The target is a DUF4761 domain-containing protein from Enterobacterales, or possibly one domain of it.

Target sequence: MQQVNYQLIRYKSHCSIYRGFSVHKLPRNATRKITQYRVTLGDDSFGKFDALAQATGFIDRLFEGRK

Starting nanobody: QVQLVESGGGLVQAGGSLRLSCAASGFTGSPIIMRWYRQAPGKEREWVAAIAIRFGMTYYADSVKGRFTISRDNAKNTVYLQMNSLKPEDTAVYYCNVLAADSGGGMSAYWGQGTQVTVSA

Computed backbone of the complex, before any changes:
Amino acid sequence: MQQVNYQLIRYKSHCSIYRGFSVHKLPRNATRKITQYRVTLGDDSFGKFDALAQATGFIDRLFEGRK
Amino acid sequence: QVQLVESGGGLVQAGGSLRLSCAASGFTGSPIIMRWYRQAPGKEREWVAAIAIRFGMTYYADSVKGRFTISRDNAKNTVYLQMNSLKPEDTAVYYCNVLAADSGGGMSAYWGQGTQVTVSA
Repeated sequence: MQQVNYQLIRYKSHCSIYRGFSVHKLPRNATRKITQYRVTLGDDSFGKFDALAQATGFIDRLFEGRK
Repeated sequence: QVQLVESGGGLVQAGGSLRLSCAASGFTGSPIIMRWYRQAPGKEREWVAAIAIRFGMTYYADSVKGRFTISRDNAKNTVYLQMNSLKPEDTAVYYCNVLAADSGGGMSAYWGQGTQVTVSA
């Protein structure tokens, strides 16, 4: 469904849905020094991002062809 | 080997309609997003519309909203672009593009050869 803006919908504590993609929040720990966000669609992973806006921006560019 | 074949282009008068098809085959990975682009002479290629394959969500450039409709046939792995209320500025070569997941966790883009759409005044 197309709208004027796209919504990030919180599905679980560390999982949100954006334009049909899952965005998983990976909190900081002893190994991961910053919060990161992993984008998936079904079984496919599309990498990790250092900020939520980077993850949603990546998804937006997939639809528009700007990578 | 991935192949994308566009069809349905042609010459039409302003106000008319055309339906483009893009038949996709040969993917080893998962197609994720199928897109239409167009390129008019002397201009850069521009995005027109997209459809997310799994969930069917559709997206349009502002210049075509309300006039163009992207859709797919799940059974045939084919995507369509219904173009209504055509204007001379819609004249371009229209390209089908598929973004597919590869086995390494990345994505690859595949392009068709293009189909000419000409809209006369």

The site spans target strands (F21, R38, L41, D44 to G47), helical residues (F58, L62 to E64) and nearby loops. All structures and outcomes here are computed predictions, and none comes from an experiment. Each design edits the running best, initially the starting nanobody, which has no reliably modelled position on the target.

## Design 1

Problem: Would the M57L variant bind the target less well than the running best?

Solution: No, it is predicted to bind about as well. One hydrophobic CDR2 side chain replaces another, and neither version docks reliably. The edit is dropped.

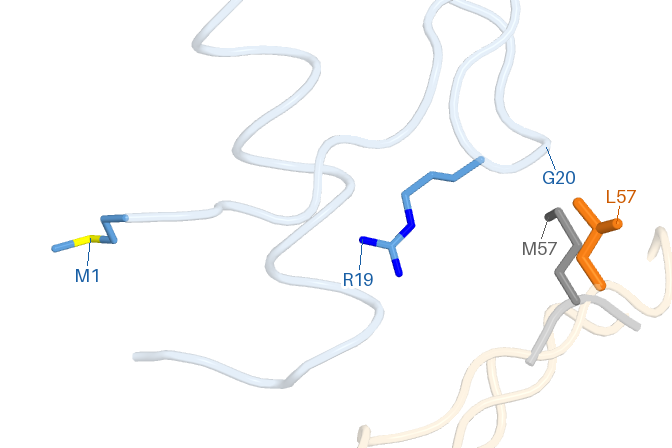
M57L near target M1, R19 and G20, with the old side chain gray, the new one orange and target residues blue. Only one of the repeated predictions is pictured each time, with dashes for its possible hydrogen bonds; some don't hold up in repeat predictions, and the text doesn't count them.

## Design 2

Problem: Tighter or looser binding after G105N?

Solution: Neither, really, in the prediction. A neutral polar side chain in CDR3 leaves the docking uncertain, and the starting nanobody stays.

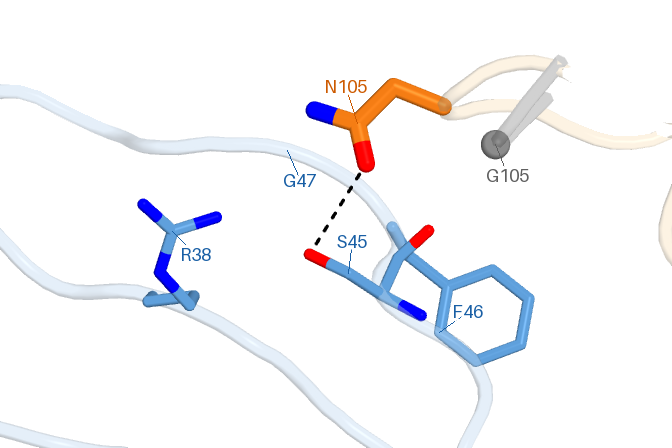
G105N with target R38, S45, F46 and G47.

## Design 3

Problem: Is binding lost with A52F?

Solution: Yes, predicted binding declines. CDR2 gains a bulky ring, but with neither version reliably placed, no contacts explain the decline.

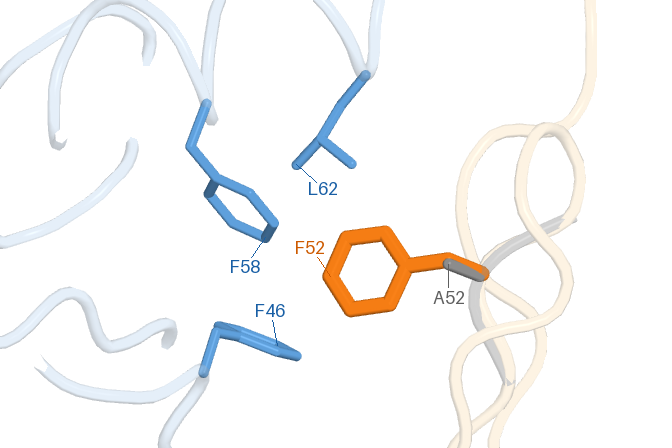
A52F near target F46, F58 and L62, with the old binder laid onto the new pose.

## Design 4

Problem: Is the effect of S30A+I32V on affinity positive, negative, or null?

Solution: Negative, as modelled. CDR1 loses a hydroxyl and some hydrophobic bulk. Docking stays unresolved, and neither edit can be singled out.

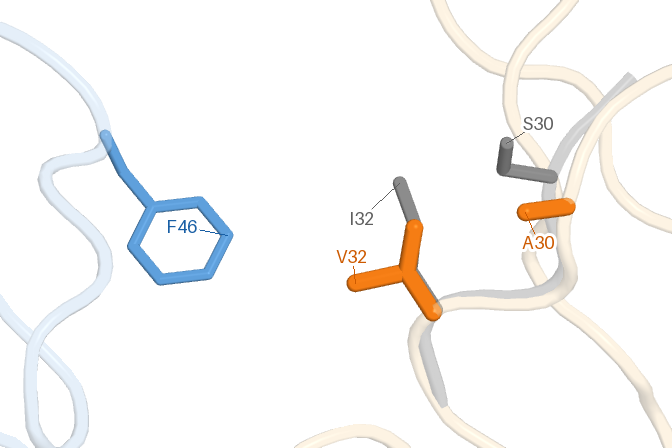
S30A+I32V near target F46, with the old binder laid onto the new pose.

## Design 5

Problem: Is I32T+I33V harmful or helpful to the complex with the target?

Solution: Harmful, by prediction. Both CDR1 side chains shrink and one turns polar, but there are no dependable contacts to interpret.

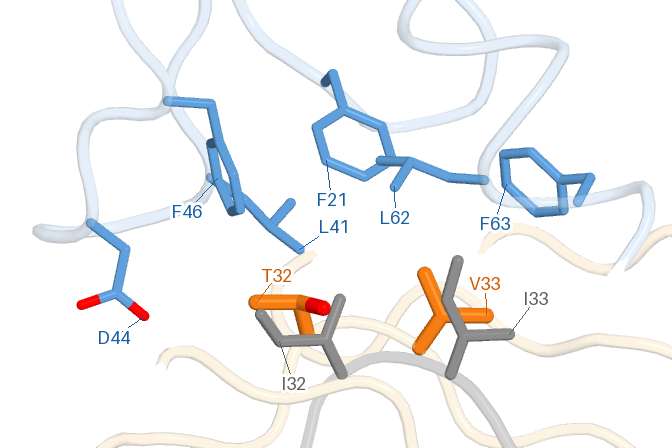
I32T+I33V with target F21, L41, F46, L62 and F63.

## Design 6

Problem: Would the A52L+Y59V+M107L variant bind less well than the running best?

Solution: No, it is predicted to bind better, and becomes the running best. A defined binding position now emerges. In CDR2, L52 rests against target G20, F21 and F63, and V59 also meets target F63. In CDR3, L107 lies against target F46 and L62. Aliphatic side chains plausibly suit this greasy, aromatic surface, though the credit cannot be divided among the edits.

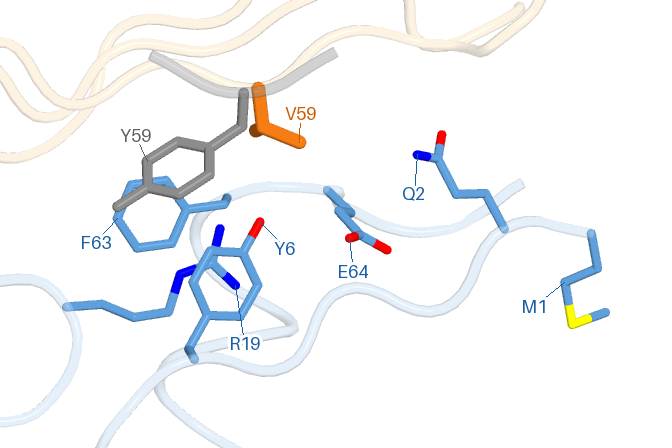
Y59V with target Y6, R19, F63 and E64.

## Design 7

Problem: Tighter or looser binding after I33P+V59Y?

Solution: Much looser, as computed. Binder I33 had covered target L62 and F63, and binder V59 the same F63; now the docking is uncertain. Proline may distort CDR1, or the restored tyrosine may crowd the target helix.

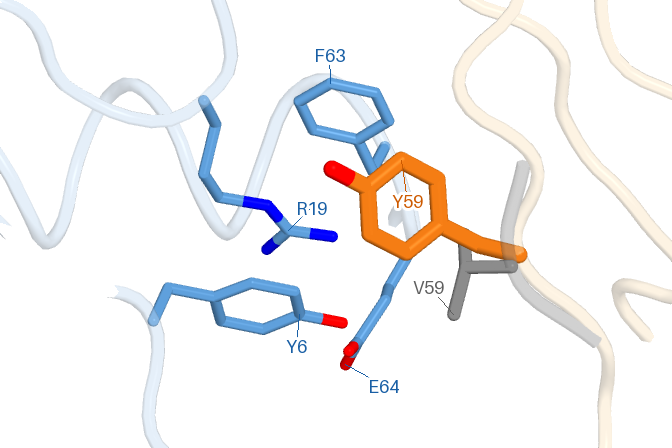
V59Y near target Y6, R19, F63 and E64, with the variant laid onto the earlier pose.

## Design 8

Problem: Is binding lost with F55D+G105V+L107I?

Solution: Yes, predicted binding declines sharply. Previously, binder F55 met target G20 and L41, binder G105 grazed target S45 and F46, and binder L107 met target F46 and L62. The variant has no settled position. Charge beside a hydrophobic patch could be costly, as could β-branching in CDR3.

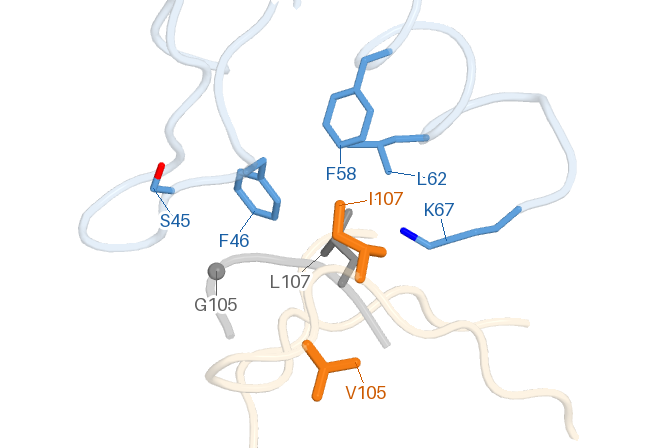
G105V+L107I with target S45, F46, F58 and L62.

## Design 9

Problem: Is the effect of G105D+A109E on affinity positive, negative, or null?

Solution: Positive, in the prediction, and both edits are kept. Where glycine only brushed the strand, binder D105 forms a salt bridge with target R38, hydrogen-bonds to target S45 and lies along target S45 to G47. Binder position 109 has no consistent contact before or after. The aspartate therefore looks the likelier contributor, though it is not tested alone.

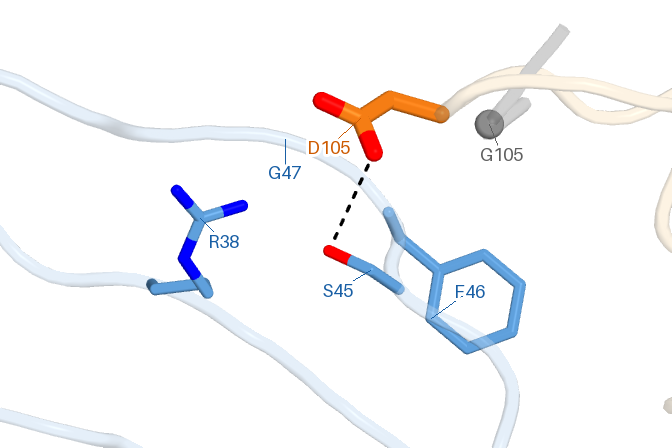
G105D with target R38, S45, F46 and G47.

## Design 10

Problem: Is F55L harmful or helpful to the complex?

Solution: Harmful, as modelled. Phenylalanine reaches target G20 and L41, whereas leucine reaches only G20, and binder D105 also stops nestling against target S45. The broader ring seems to span this patch better, and it stays.

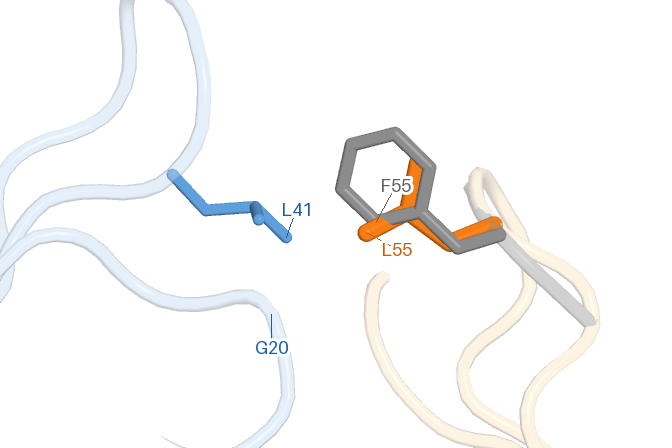
F55L with target G20 and L41.

## Design 11

Problem: Would the V59G+G106S variant bind less well than the running best?

Solution: Yes, far less well, by prediction. Glycine removes the side chain that met target F63, while serine adds one where binder G106 skimmed target S45 and F46. Reliable docking disappears, perhaps through lost hydrophobic contact or a less pliable CDR3.

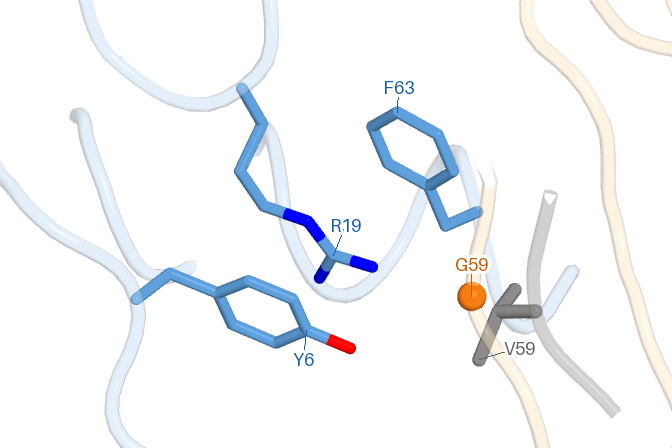
V59G with target Y6, R19 and F63.

## Design 12

Problem: Tighter or looser binding after S30P+R35S+L52F?

Solution: Much looser binding is expected. Binder S30 had grazed target D44, binder R35 had hydrogen-bonded to the backbone of target L62, and binder L52 had met target F21 and F63. The variant cannot be placed with confidence. Serine is probably too short for that bond, and phenylalanine may be too bulky, consistent with design 3. Proline could also bend CDR1.

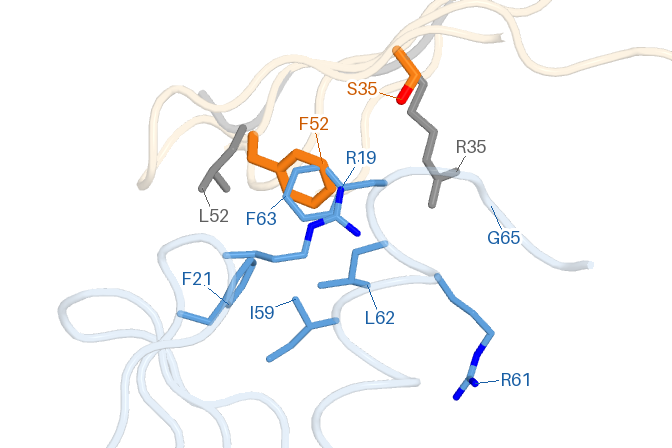
R35S+L52F near target F21, L62, F63 and G65, with the variant laid onto the earlier pose.

## Design 13

Problem: Is binding lost with L99D?

Solution: No, predicted binding is gained, and the edit is kept. Both side chains touch target L62 from CDR3, and binder R35 gains contact with target G65. Aspartate may help position that arginine, but the contacts do not fully explain the gain.

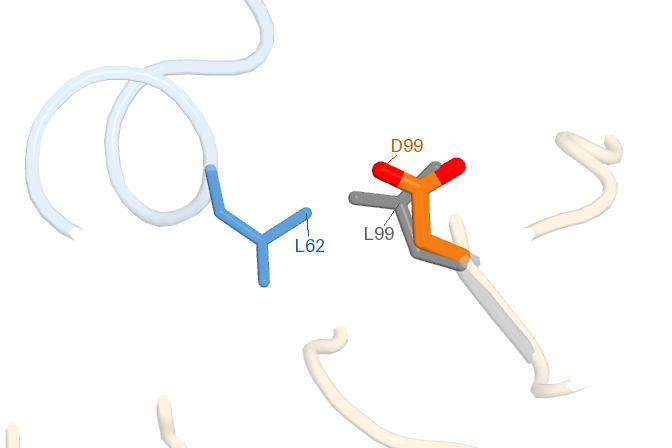
L99D with target L62.

## Design 14

Problem: Is the effect of A50I+R54S on affinity positive, negative, or null?

Solution: Strongly negative, as computed. Binder A50 had sat against target F63, and binder R54 against target L41; now the position is unresolved. Isoleucine may overfill a tight space, while serine lacks the long carbon chain that lets arginine lean on a leucine.

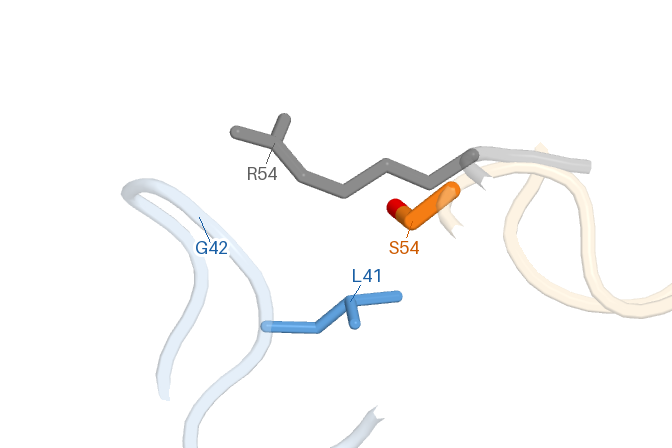
R54S near target L41 and G42, with the variant laid onto the earlier pose.

## Design 15

Problem: Is I53T harmful or helpful to the complex?

Solution: Very harmful, in the prediction. Neither side chain consistently touches the target, and binder I32 and L52 even gain contacts with target D44 and L41, respectively. Contacts thus do not explain the loss. Isoleucine may support CDR2 from within the nanobody.

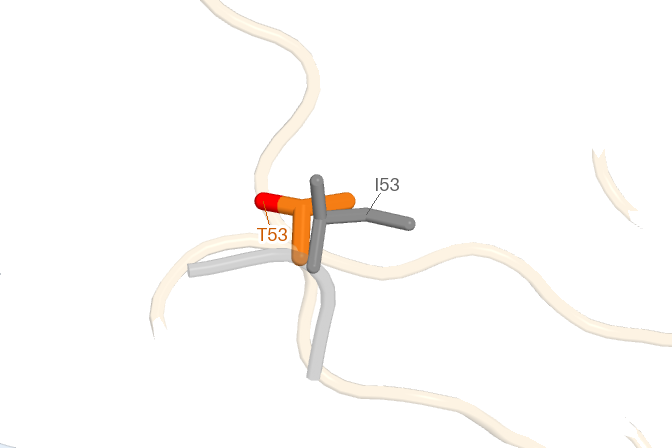
I53T, with no target residue close enough to be drawn.

## Design 16

Problem: Would the M57L+S103G variant bind less well than the running best?

Solution: No, it is predicted to bind better, and both edits are kept. Methionine touched target R19 and G20, whereas leucine touches only R19. Binder L52 picks up target G20, and binder S30 gains a hydrogen bond to target D44. Binder position 103 has no lasting contact either way, so glycine may act through loop shape. M57L alone was neutral in design 1, but that undocked background cannot settle which edit matters here.

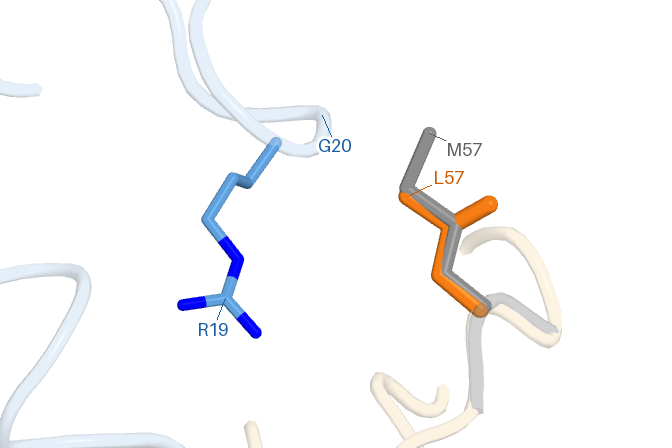
M57L with target R19 and G20.

## Design 17

Problem: Tighter or looser binding after S30A?

Solution: Neither, really, as modelled. The hydrogen bond to target D44 gives way to a faint touch, suggesting that the bond contributes little, perhaps because water competes for it. Serine stays.

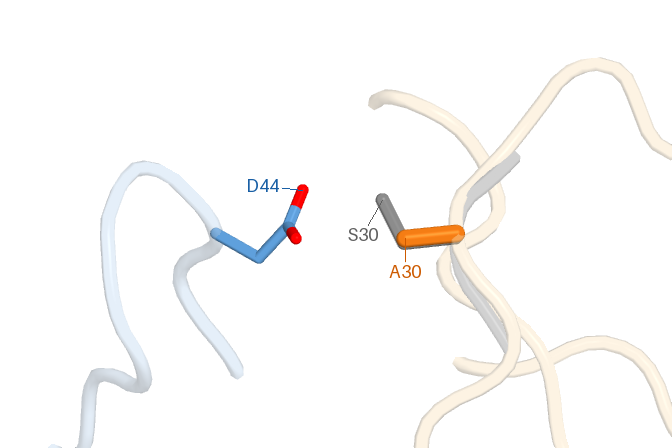
S30A with target D44.

## Design 18

Problem: Is binding lost with L52T+L57Y+A101R?

Solution: Yes, predicted binding falls steeply. Binder L52 had met target G20, F21, L41 and F63, while binder L57 and A101 touched target R19 and D44, respectively. Docking becomes unreliable. Threonine may underfill the hydrophobic patch, or the two larger residues may crowd its edges.

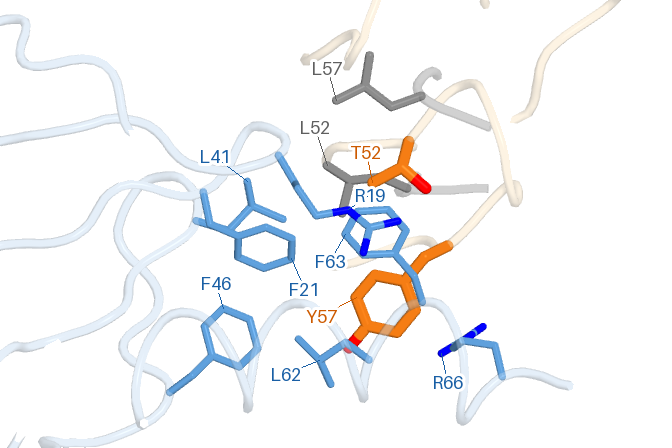
L52T+L57Y with target R19, F21, L41 and F63.

## What the target wants

The best design overall carries A52L+M57L+Y59V+L99D+S103G+G105D+M107L+A109E. It is predicted to bind far better than the start, with moderate confidence in its interface.

Final sequence: QVQLVESGGGLVQAGGSLRLSCAASGFTGSPIIMRWYRQAPGKEREWVAAILIRFGLTVYADSVKGRFTISRDNAKNTVYLQMNSLKPEDTAVYYCNVDAADGGDGLSEYWGQGTQVTVSA

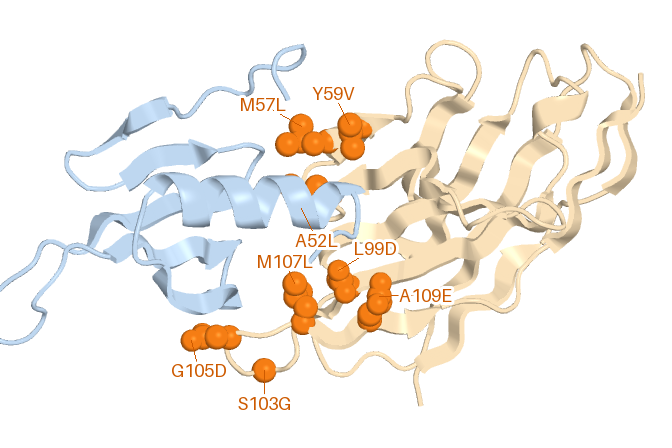
The final complex, with the target pale blue, the binder pale orange and side chains that differ from the start as orange spheres.

The predictions favor a close hydrophobic fit at the center. Binder I33, A50, L52 and V59 surround target F63, binder I32 covers target F21, L41 and F46, and binder L107 meets target F46, F58 and L62. Small or medium aliphatic side chains appear to suit these positions, though most evidence comes from combined edits. Single edits favor phenylalanine over leucine at binder position 55, and isoleucine over threonine at 53.

Around this core, the predictions favor polar partners. Binder R35, Y37 and W47 hydrogen-bond to the backbone of target L62, E64 and F63, respectively. Acidic CDR3 residues also fit: in the final model, binder D99 and E109 form salt bridges with target K67, which neither showed when introduced. Binder D105 keeps its hydrogen bond to target S45, though not its salt bridge with target R38.

The predictions argue against an aromatic ring at binder position 52 and, less directly, against added bulk at 50 or 59, glycine at 59, charge at 55, proline in CDR1, or shortening binder R35 and R54.